# Side-chain swaps in a minibinder against a Comamonas DUF3168 protein

The binder covered one face of a helix near the N terminus of its target, a DUF3168 domain-containing protein from Comamonas, along with neighbouring loops. The 69-residue minibinder met this surface with four strands. Structures and outcomes alike were model predictions, so experiments might show different effects on binding.

Target sequence: MNPNLIDAALESHLLTLPGAPSIAWEDVAFTPTVGQAYLQVNQLRNTPIDHAESLDVREDRGILQVTVVHPAGSGKVAALDLAHKVAQHFALGTRLEFAGGAVTVYHSPDIGTAYPDEGWLRIPVSIRWTTA

Starting binder: GLTLKEAFLKKHYFVVAFVLENGNIVVFGYLIENGELRLIYEAAKGVSEETIEEAKRLAKEVFEEARRN

Predicted complex (target, then binder):
């Protein structure tokens, strides 16, 4: 499947999240606002899966990584609440249908360990998707 | 009215979101083929068809502005 279709669909769906903060997209200029949380987006693409029972069916897979980036120094409750909202927005079984195909979230999103980074607290949310 | 919330232009696709006065959001995902937009994804829950068509016209203007820069 055309990777641009997959990326456009996933990123468009992220933009439908109610109350979403600013988003730092890959290869797009972004300046964080001091004291305000934002989301960092990365598209991580896995090797396609060829199914042994049907050699003409190819499954593309990858991870939409949405990292919550929150001002450090106030604990992690607010950052974890935002990470939870992102995870729920891409809950297991979420199916994005678009012209030219569909993508499905086939695993509950993984909310990773919070870690500090230069005045920010970062929490990665990994959303595993497939085209099957 | 419609207020531009977010737009970004990449080599092969364009994504744009508008917010309405009532807080509802319209999001379009476009593929770019031969310099033209092809709508592939639309999310417009709670938004009238007239407003969706207005938002599509504005989306095209935002796209043209973005690629001139």
């Amino acid at each position: 499947m055309n990777p641009n279709l997959i990326d456009a669909a996933l990123e468009s769906h992220l933009l439908t999240l109610p109350g979403a903060p600013s988003i730092a997209w890959e290869d797009v200029a972004f300046t964080p606002t001091v004291g305000q949380a934002y989301l960092q987006v990365n598209q991580l693409r896995n090797t396609p899966i060829d199914h042994a029972e049907s050699l003409d069916v190819r499954e593309d897979r990858g991870i939409l990584q949405v990292t919550v980036v929150h001002p450090a120094g106030s604990g992690k409750v607010a950052a974890l609440d935002l990470a939870h909202k992102v995870a729920q927005h891409f809950a297991l079984g979420t199916r994005l249908e678009f012209a030219g195909g569909a993508v499905t979230v086939y695993h509950s999103p993984d909310i990773g360990t919070a870690y500090p980074d230069e005045g920010w607290l970062r929490i990665p949310v990994s959303i595993r998707w497939t085209t099957a | 009215g419609l207020t531009l919330k977010e737009a970004f232009l990449k080599k092969h696709y364009f994504v744009v979101a508008f917010v309405l006065e009532n807080g509802n959001i319209v999001v379009f995902g476009y593929l770019i083929e031969n310099g033209e937009l092809r709508l592939i994804y639309e999310a417009a829950k709670g938004v009238s068809e007239e407003t969706i068509e207005e938002a599509k016209r504005l989306a095209k203007e935002v796209f043209e502005e973005a690629r001139r820069n």

Each mutant was made from and compared with the reference, the best design up to that point. All swaps were in the binder, and target residues are marked as such.

Mutant 1. F8L/K10L/A17L replaced a first-strand ring lying against target E11, W25 and V28, a loop lysine hydrogen-bonded to the backbone of target E26, and a second-strand alanine grazing target L15. The combination was predicted to be deleterious. No reliable binding mode emerged, possibly because leucine supplied neither the flat ring nor the side-chain hydrogen bond.

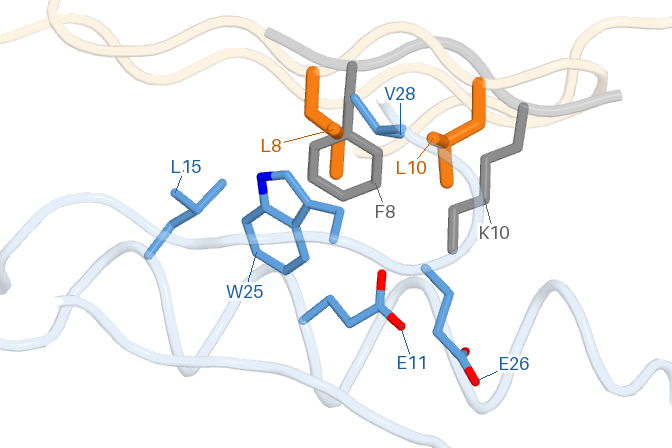
F8L/K10L near target E11, W25, E26 and V28, with old side chains gray, new ones orange and target residues blue. Dashes in these pictures mark polar contacts in a single prediction; a bond that most other predictions lack is treated as absent in the text.

Mutant 2. F8M/F28L/L39Y exchanged the same ring for methionine and altered residues in marginal contact with target S12 and A99. It was a poorer predicted binder and could not be placed with confidence. A flexible chain may have covered target W25 less well than a ring, although that swap was not isolated.

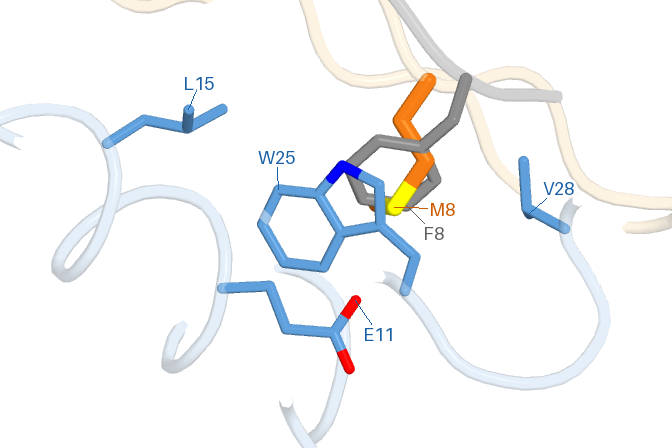
F8M beside target E11, L15, W25 and V28.

Mutant 3. F8Y/L31I added a hydroxyl to the ring facing target E11, W25 and V28, and reshaped a third-strand residue resting on target L5. The pair was superior by the score and became the reference. Binder Y8 kept the packing on target W25 and V28 and hydrogen-bonded to target E11, while binder I31 reached target N4 as well as L5. Binder V15 lost its packing on target S12. Tyrosine plausibly suited a greasy patch bordered by a carboxylate, but either swap could have supplied the gain.

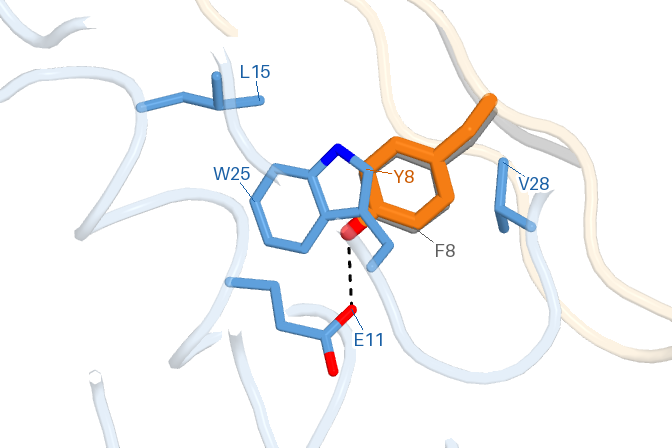
F8Y beside target E11, L15, W25 and V28.

Mutant 4. Y41Q removed a fourth-strand ring that lay against target S12 and F98. This swap was predicted to be deleterious. Glutamine only brushed target A9, S12, L96 and E97. Despite some new packing elsewhere, binder I40 lost its backbone hydrogen bond with target A99, suggesting that the ring had helped to seat this strand.

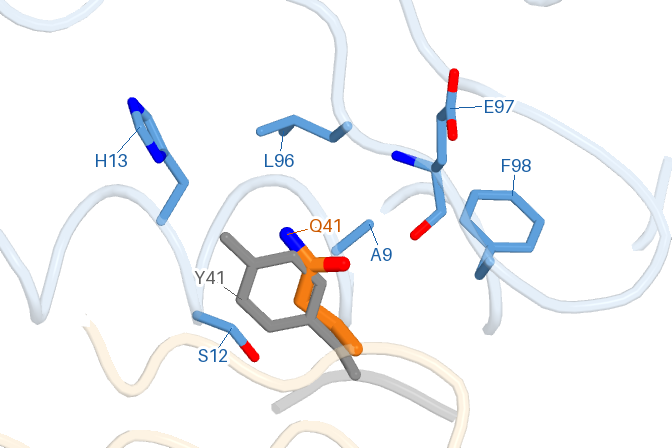
Y41Q among target A9, S12, L96, E97 and F98.

Mutant 5. N34L/Y41K changed a loop residue with no lasting target contact and put lysine in place of the ring on target S12 and F98. The result was far inferior by the score. With no dependable model of the complex, the two effects could not be separated.

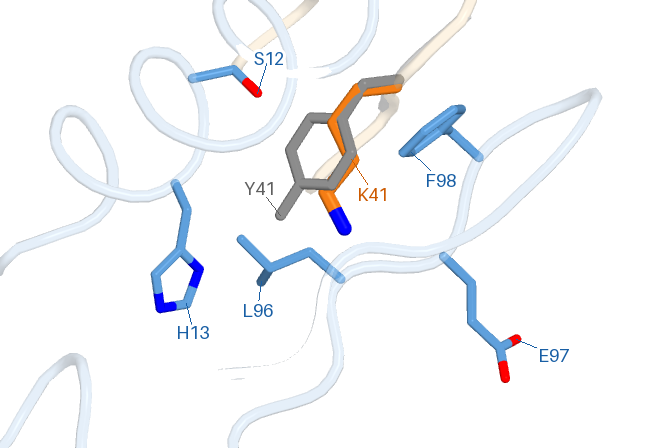
Y41K near target S12, H13, L96 and F98.

Mutant 6. Y8V/V27W shrank the tyrosine contacting target E11, W25 and V28, and enlarged a third-strand valine seated on target S12, L15 and T16. Predicted binding was much poorer, and the binder's placement was uncertain. Valine could not reproduce the tyrosine's hydrogen bond, and tryptophan may have been too large to fit against the helix.

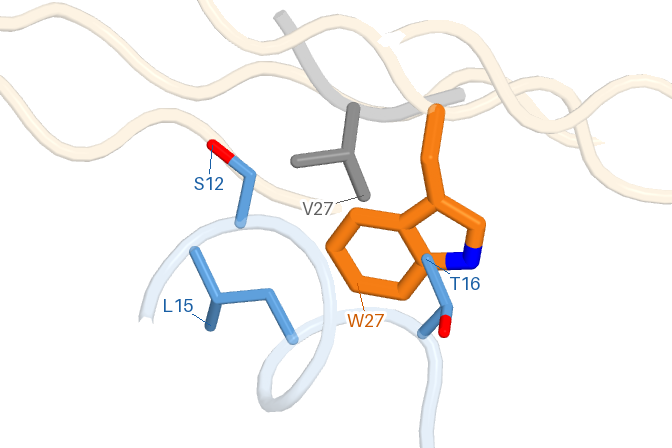
V27W facing target S12, L15 and T16.

Mutant 7. I25K replaced a third-strand isoleucine that only skimmed target L15, T16 and L17. The swap was predicted to be beneficial and was carried forward. Lysine hydrogen-bonded to the backbone of target L15 and L17. Carbonyl groups at the end of a helix often lack partners within it, which probably favoured a long side chain tipped with a positively charged donor.

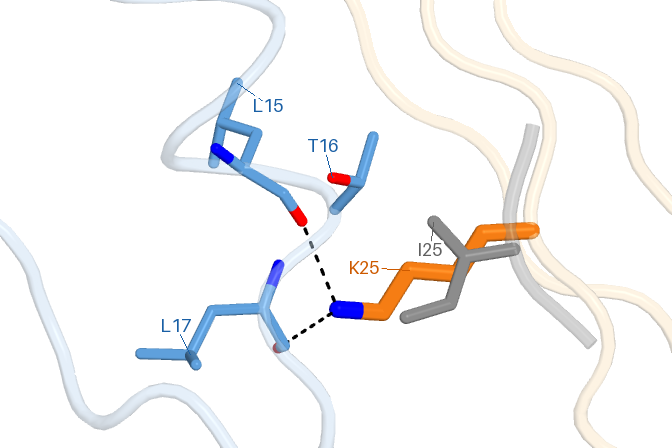
I25K beside target L15, T16 and L17.

Mutant 8. F28L/Y41K/A43D removed the tyrosine that, in the new reference, lay against target A9, S12, H13 and L96 and hydrogen-bonded to that histidine. Binder F28 and A43 had lightly touched target S12 and T16, respectively. The mutant was far inferior by the score. It had no reliable pose, so loss of the tyrosine's contacts was only one possible cause.

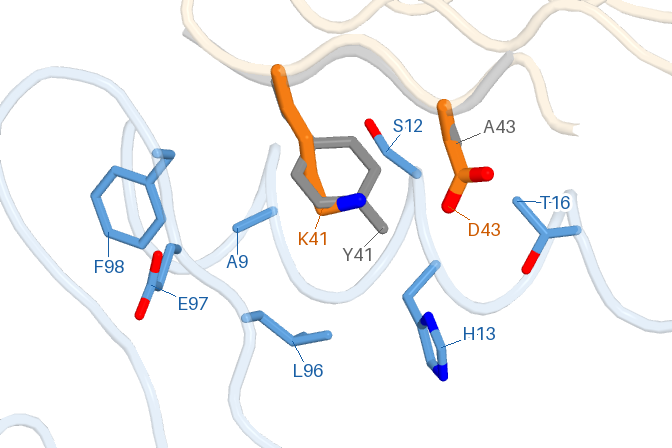
Y41K/A43D near target A9, S12, H13, T16 and L96.

Mutant 9. Y41K/A43D changed the same residues opposite target H13 and T16 but left binder F28 intact. It was a poorer predicted binder than the reference. Lysine lay against target A9 and L96 without bonding to target H13, and aspartate met target T16. Binder V15 gained packing, but binder Y8 traded its bond to target E11 for one to the backbone of target E26, which binder K10 released. The milder loss than in mutant 8 suggested that binder F28 mattered in this setting, perhaps by supporting the fold.

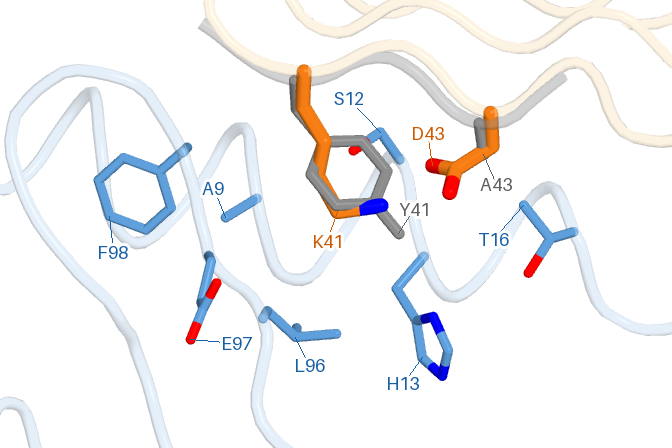
Y41K/A43D with target A9, H13, T16 and L96.

Mutant 10. V15Y enlarged a second-strand residue in glancing contact with target A8, S12 and L15. It was predicted to be strongly deleterious, and no convincing complex was obtained. The valine's sparse contacts probably did not mean that there was room for a ring between sheet and helix.

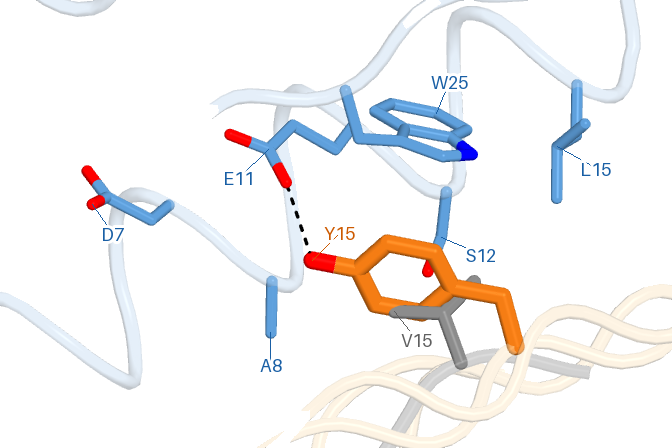
V15Y facing target A8, E11, S12 and L15.

Mutant 11. H12D/Y41K replaced a loop histidine resting on target N4 and the tyrosine bonded to target H13. By the score, this pair was far inferior. The binding mode was unresolved, though disturbing two separate contact sites may have compounded the cost.

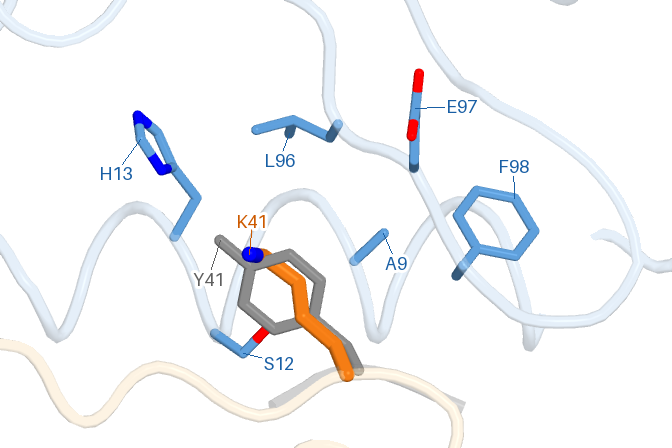
Y41K among target A9, S12, H13 and L96.

Mutant 12. N34L/E36K/Y41K again removed the tyrosine bonded to target H13, along with two residues that made no persistent target contact. A much poorer predicted binder resulted, with no trustworthy pose. Altered charge or loop shape might have added to the loss of the ring.

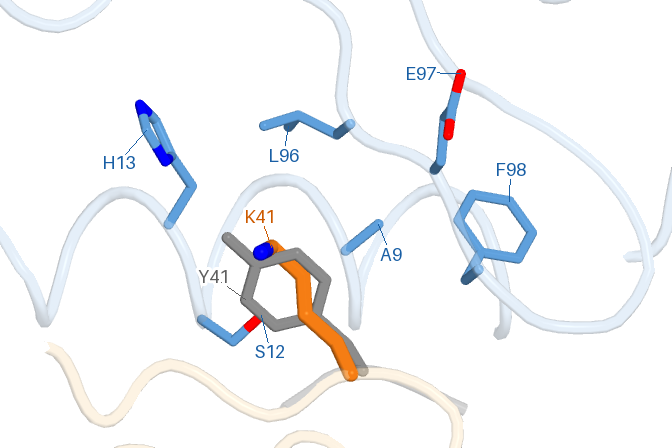
Y41K near target A9, H13, L96 and F98.

Mutant 13. H12D/Y41K/A43D changed the residues that touched target N4, bonded to target H13 and grazed target T16, respectively. The set was predicted to be highly deleterious and left the binder's position undefined. It differed from the less damaging mutant 9 only by H12D, suggesting that aspartate was a poor substitute there, perhaps because the acidic target D7 lay nearby.

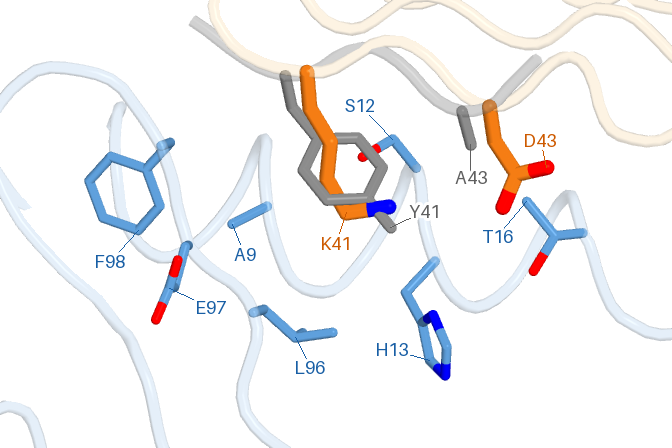
Y41K/A43D beside target S12, H13, T16 and L96.

Mutant 14. A43D alone replaced the fourth-strand alanine at the edge of target T16. It was inferior by the score. Aspartate packed against that threonine and nothing else shifted, so the contacts did not explain the loss.

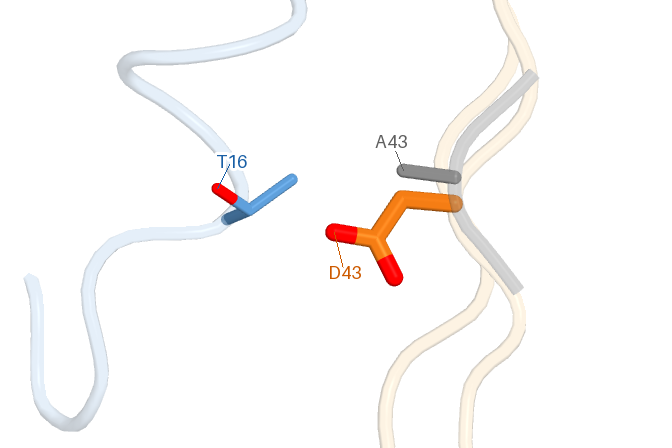
A43D beside target T16.

Mutant 15. G29A/Y41K added a methyl group to a third-strand glycine that scarcely met target S12, and replaced the tyrosine on target A9, S12, H13 and L96. This mutant was a far better predicted binder, and both swaps entered the reference. Binder A29 packed against target A8, binder K41 against target A9 and L96, and binder V15 against target S12. Every earlier mutant containing Y41K had lost ground, which hinted that alanine filled a small gap or steadied the strand. Neither swap was tested alone, however, so the gain belonged to the pair.

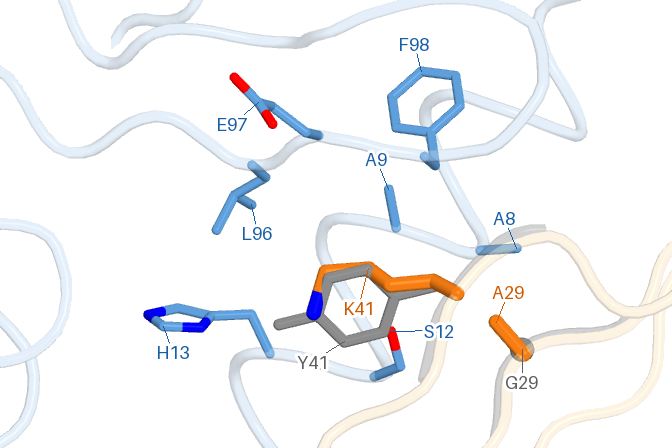
G29A/Y41K with target A8, A9, S12, H13 and L96.

Mutant 16. E6Y/L39Q/I40L altered both edges of the interface. Binder E6 had touched target L15 and hydrogen-bonded to target W25, while binder L39 had grazed target A99. Binder I40 had rested on target L5, F98 and A99, sharing a backbone hydrogen bond with the last. The swaps were predicted to be strongly deleterious, and no pose was credible. Loss of the glutamate's bond or of the strand-favouring, branched isoleucine could have contributed.

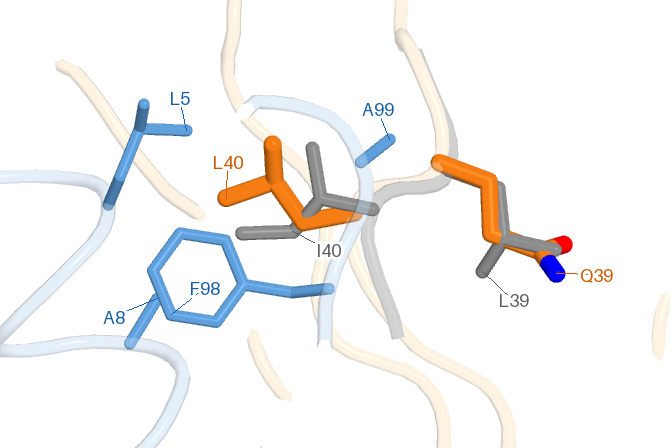
L39Q/I40L, laid onto the earlier design's pose, near target L5, A8, F98 and A99.

Mutant 17. K5I/E42V/A43D replaced a lysine skimming target A20, a glutamate without stable target contact and the alanine beside target T16. The mutant was superior by the score and was retained. Binder D43 packed against target T16, binder I5 and V42 made no steady target contact, and binder K41 lost its packing on target L96. These contacts did not account for the gain, particularly as A43D alone had been unfavourable in an earlier reference. Isoleucine and valine may have stabilised their strands.

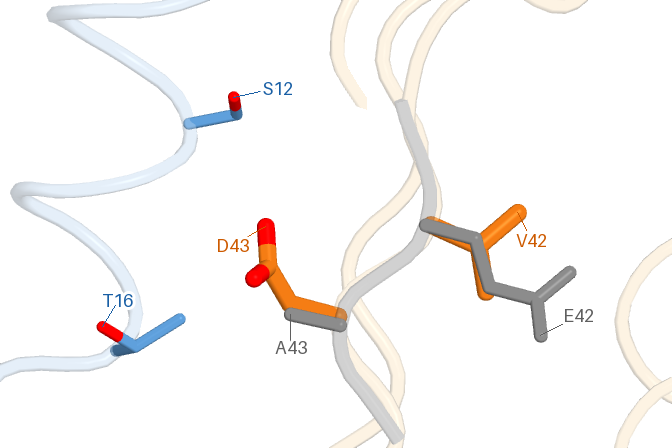
E42V/A43D near target S12 and T16.

Mutant 17 was the best design overall and a far better predicted binder than the start, with a confidently modelled interface. It carried K5I/F8Y/I25K/G29A/L31I/Y41K/E42V/A43D.

Final binder: GLTLIEAYLKKHYFVVAFVLENGNKVVFAYIIENGELRLIKVDAKGVSEETIEEAKRLAKEVFEEARRN

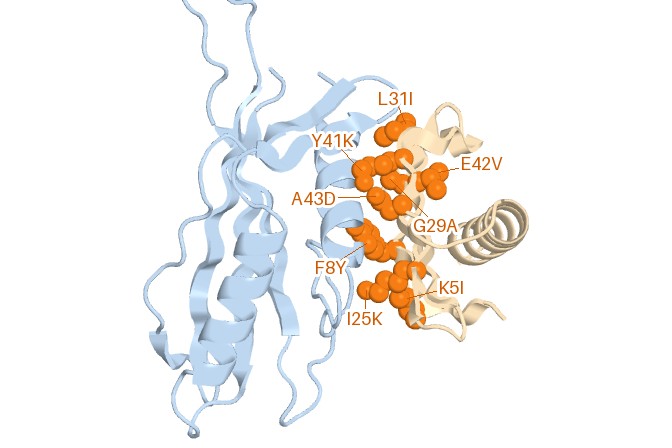
The final complex, with the target pale blue, the binder pale orange and side chains that differ from the start as orange spheres.

Against the target helix, the predictions favoured compact nonpolar side chains: binder V15 and V27 around target S12, binder A29 on target A8, and binder I31 on target N4 and L5. Around this centre they favoured hydrogen-bond donors, with binder Y8 and the unchanged Y13 engaging target E11, binder K10 the backbone of target E26, and binder K25 the backbone at the helix end. Binder E6 and H12 covered target W25 and N4, respectively, while binder I40 tied the fourth strand to target A99. Of the retained swaps, only I25K was shown to help on its own.

The predictions argued against large rings at binder positions 15 and, less certainly, 27. Mutants that lost the ring at binder position 8 or 28, or put aspartate at 12, also fared poorly. Binder position 41 preferred tyrosine to glutamine, and lysine there was favoured only alongside A29, just as aspartate at 43 was favoured only alongside I5 and V42.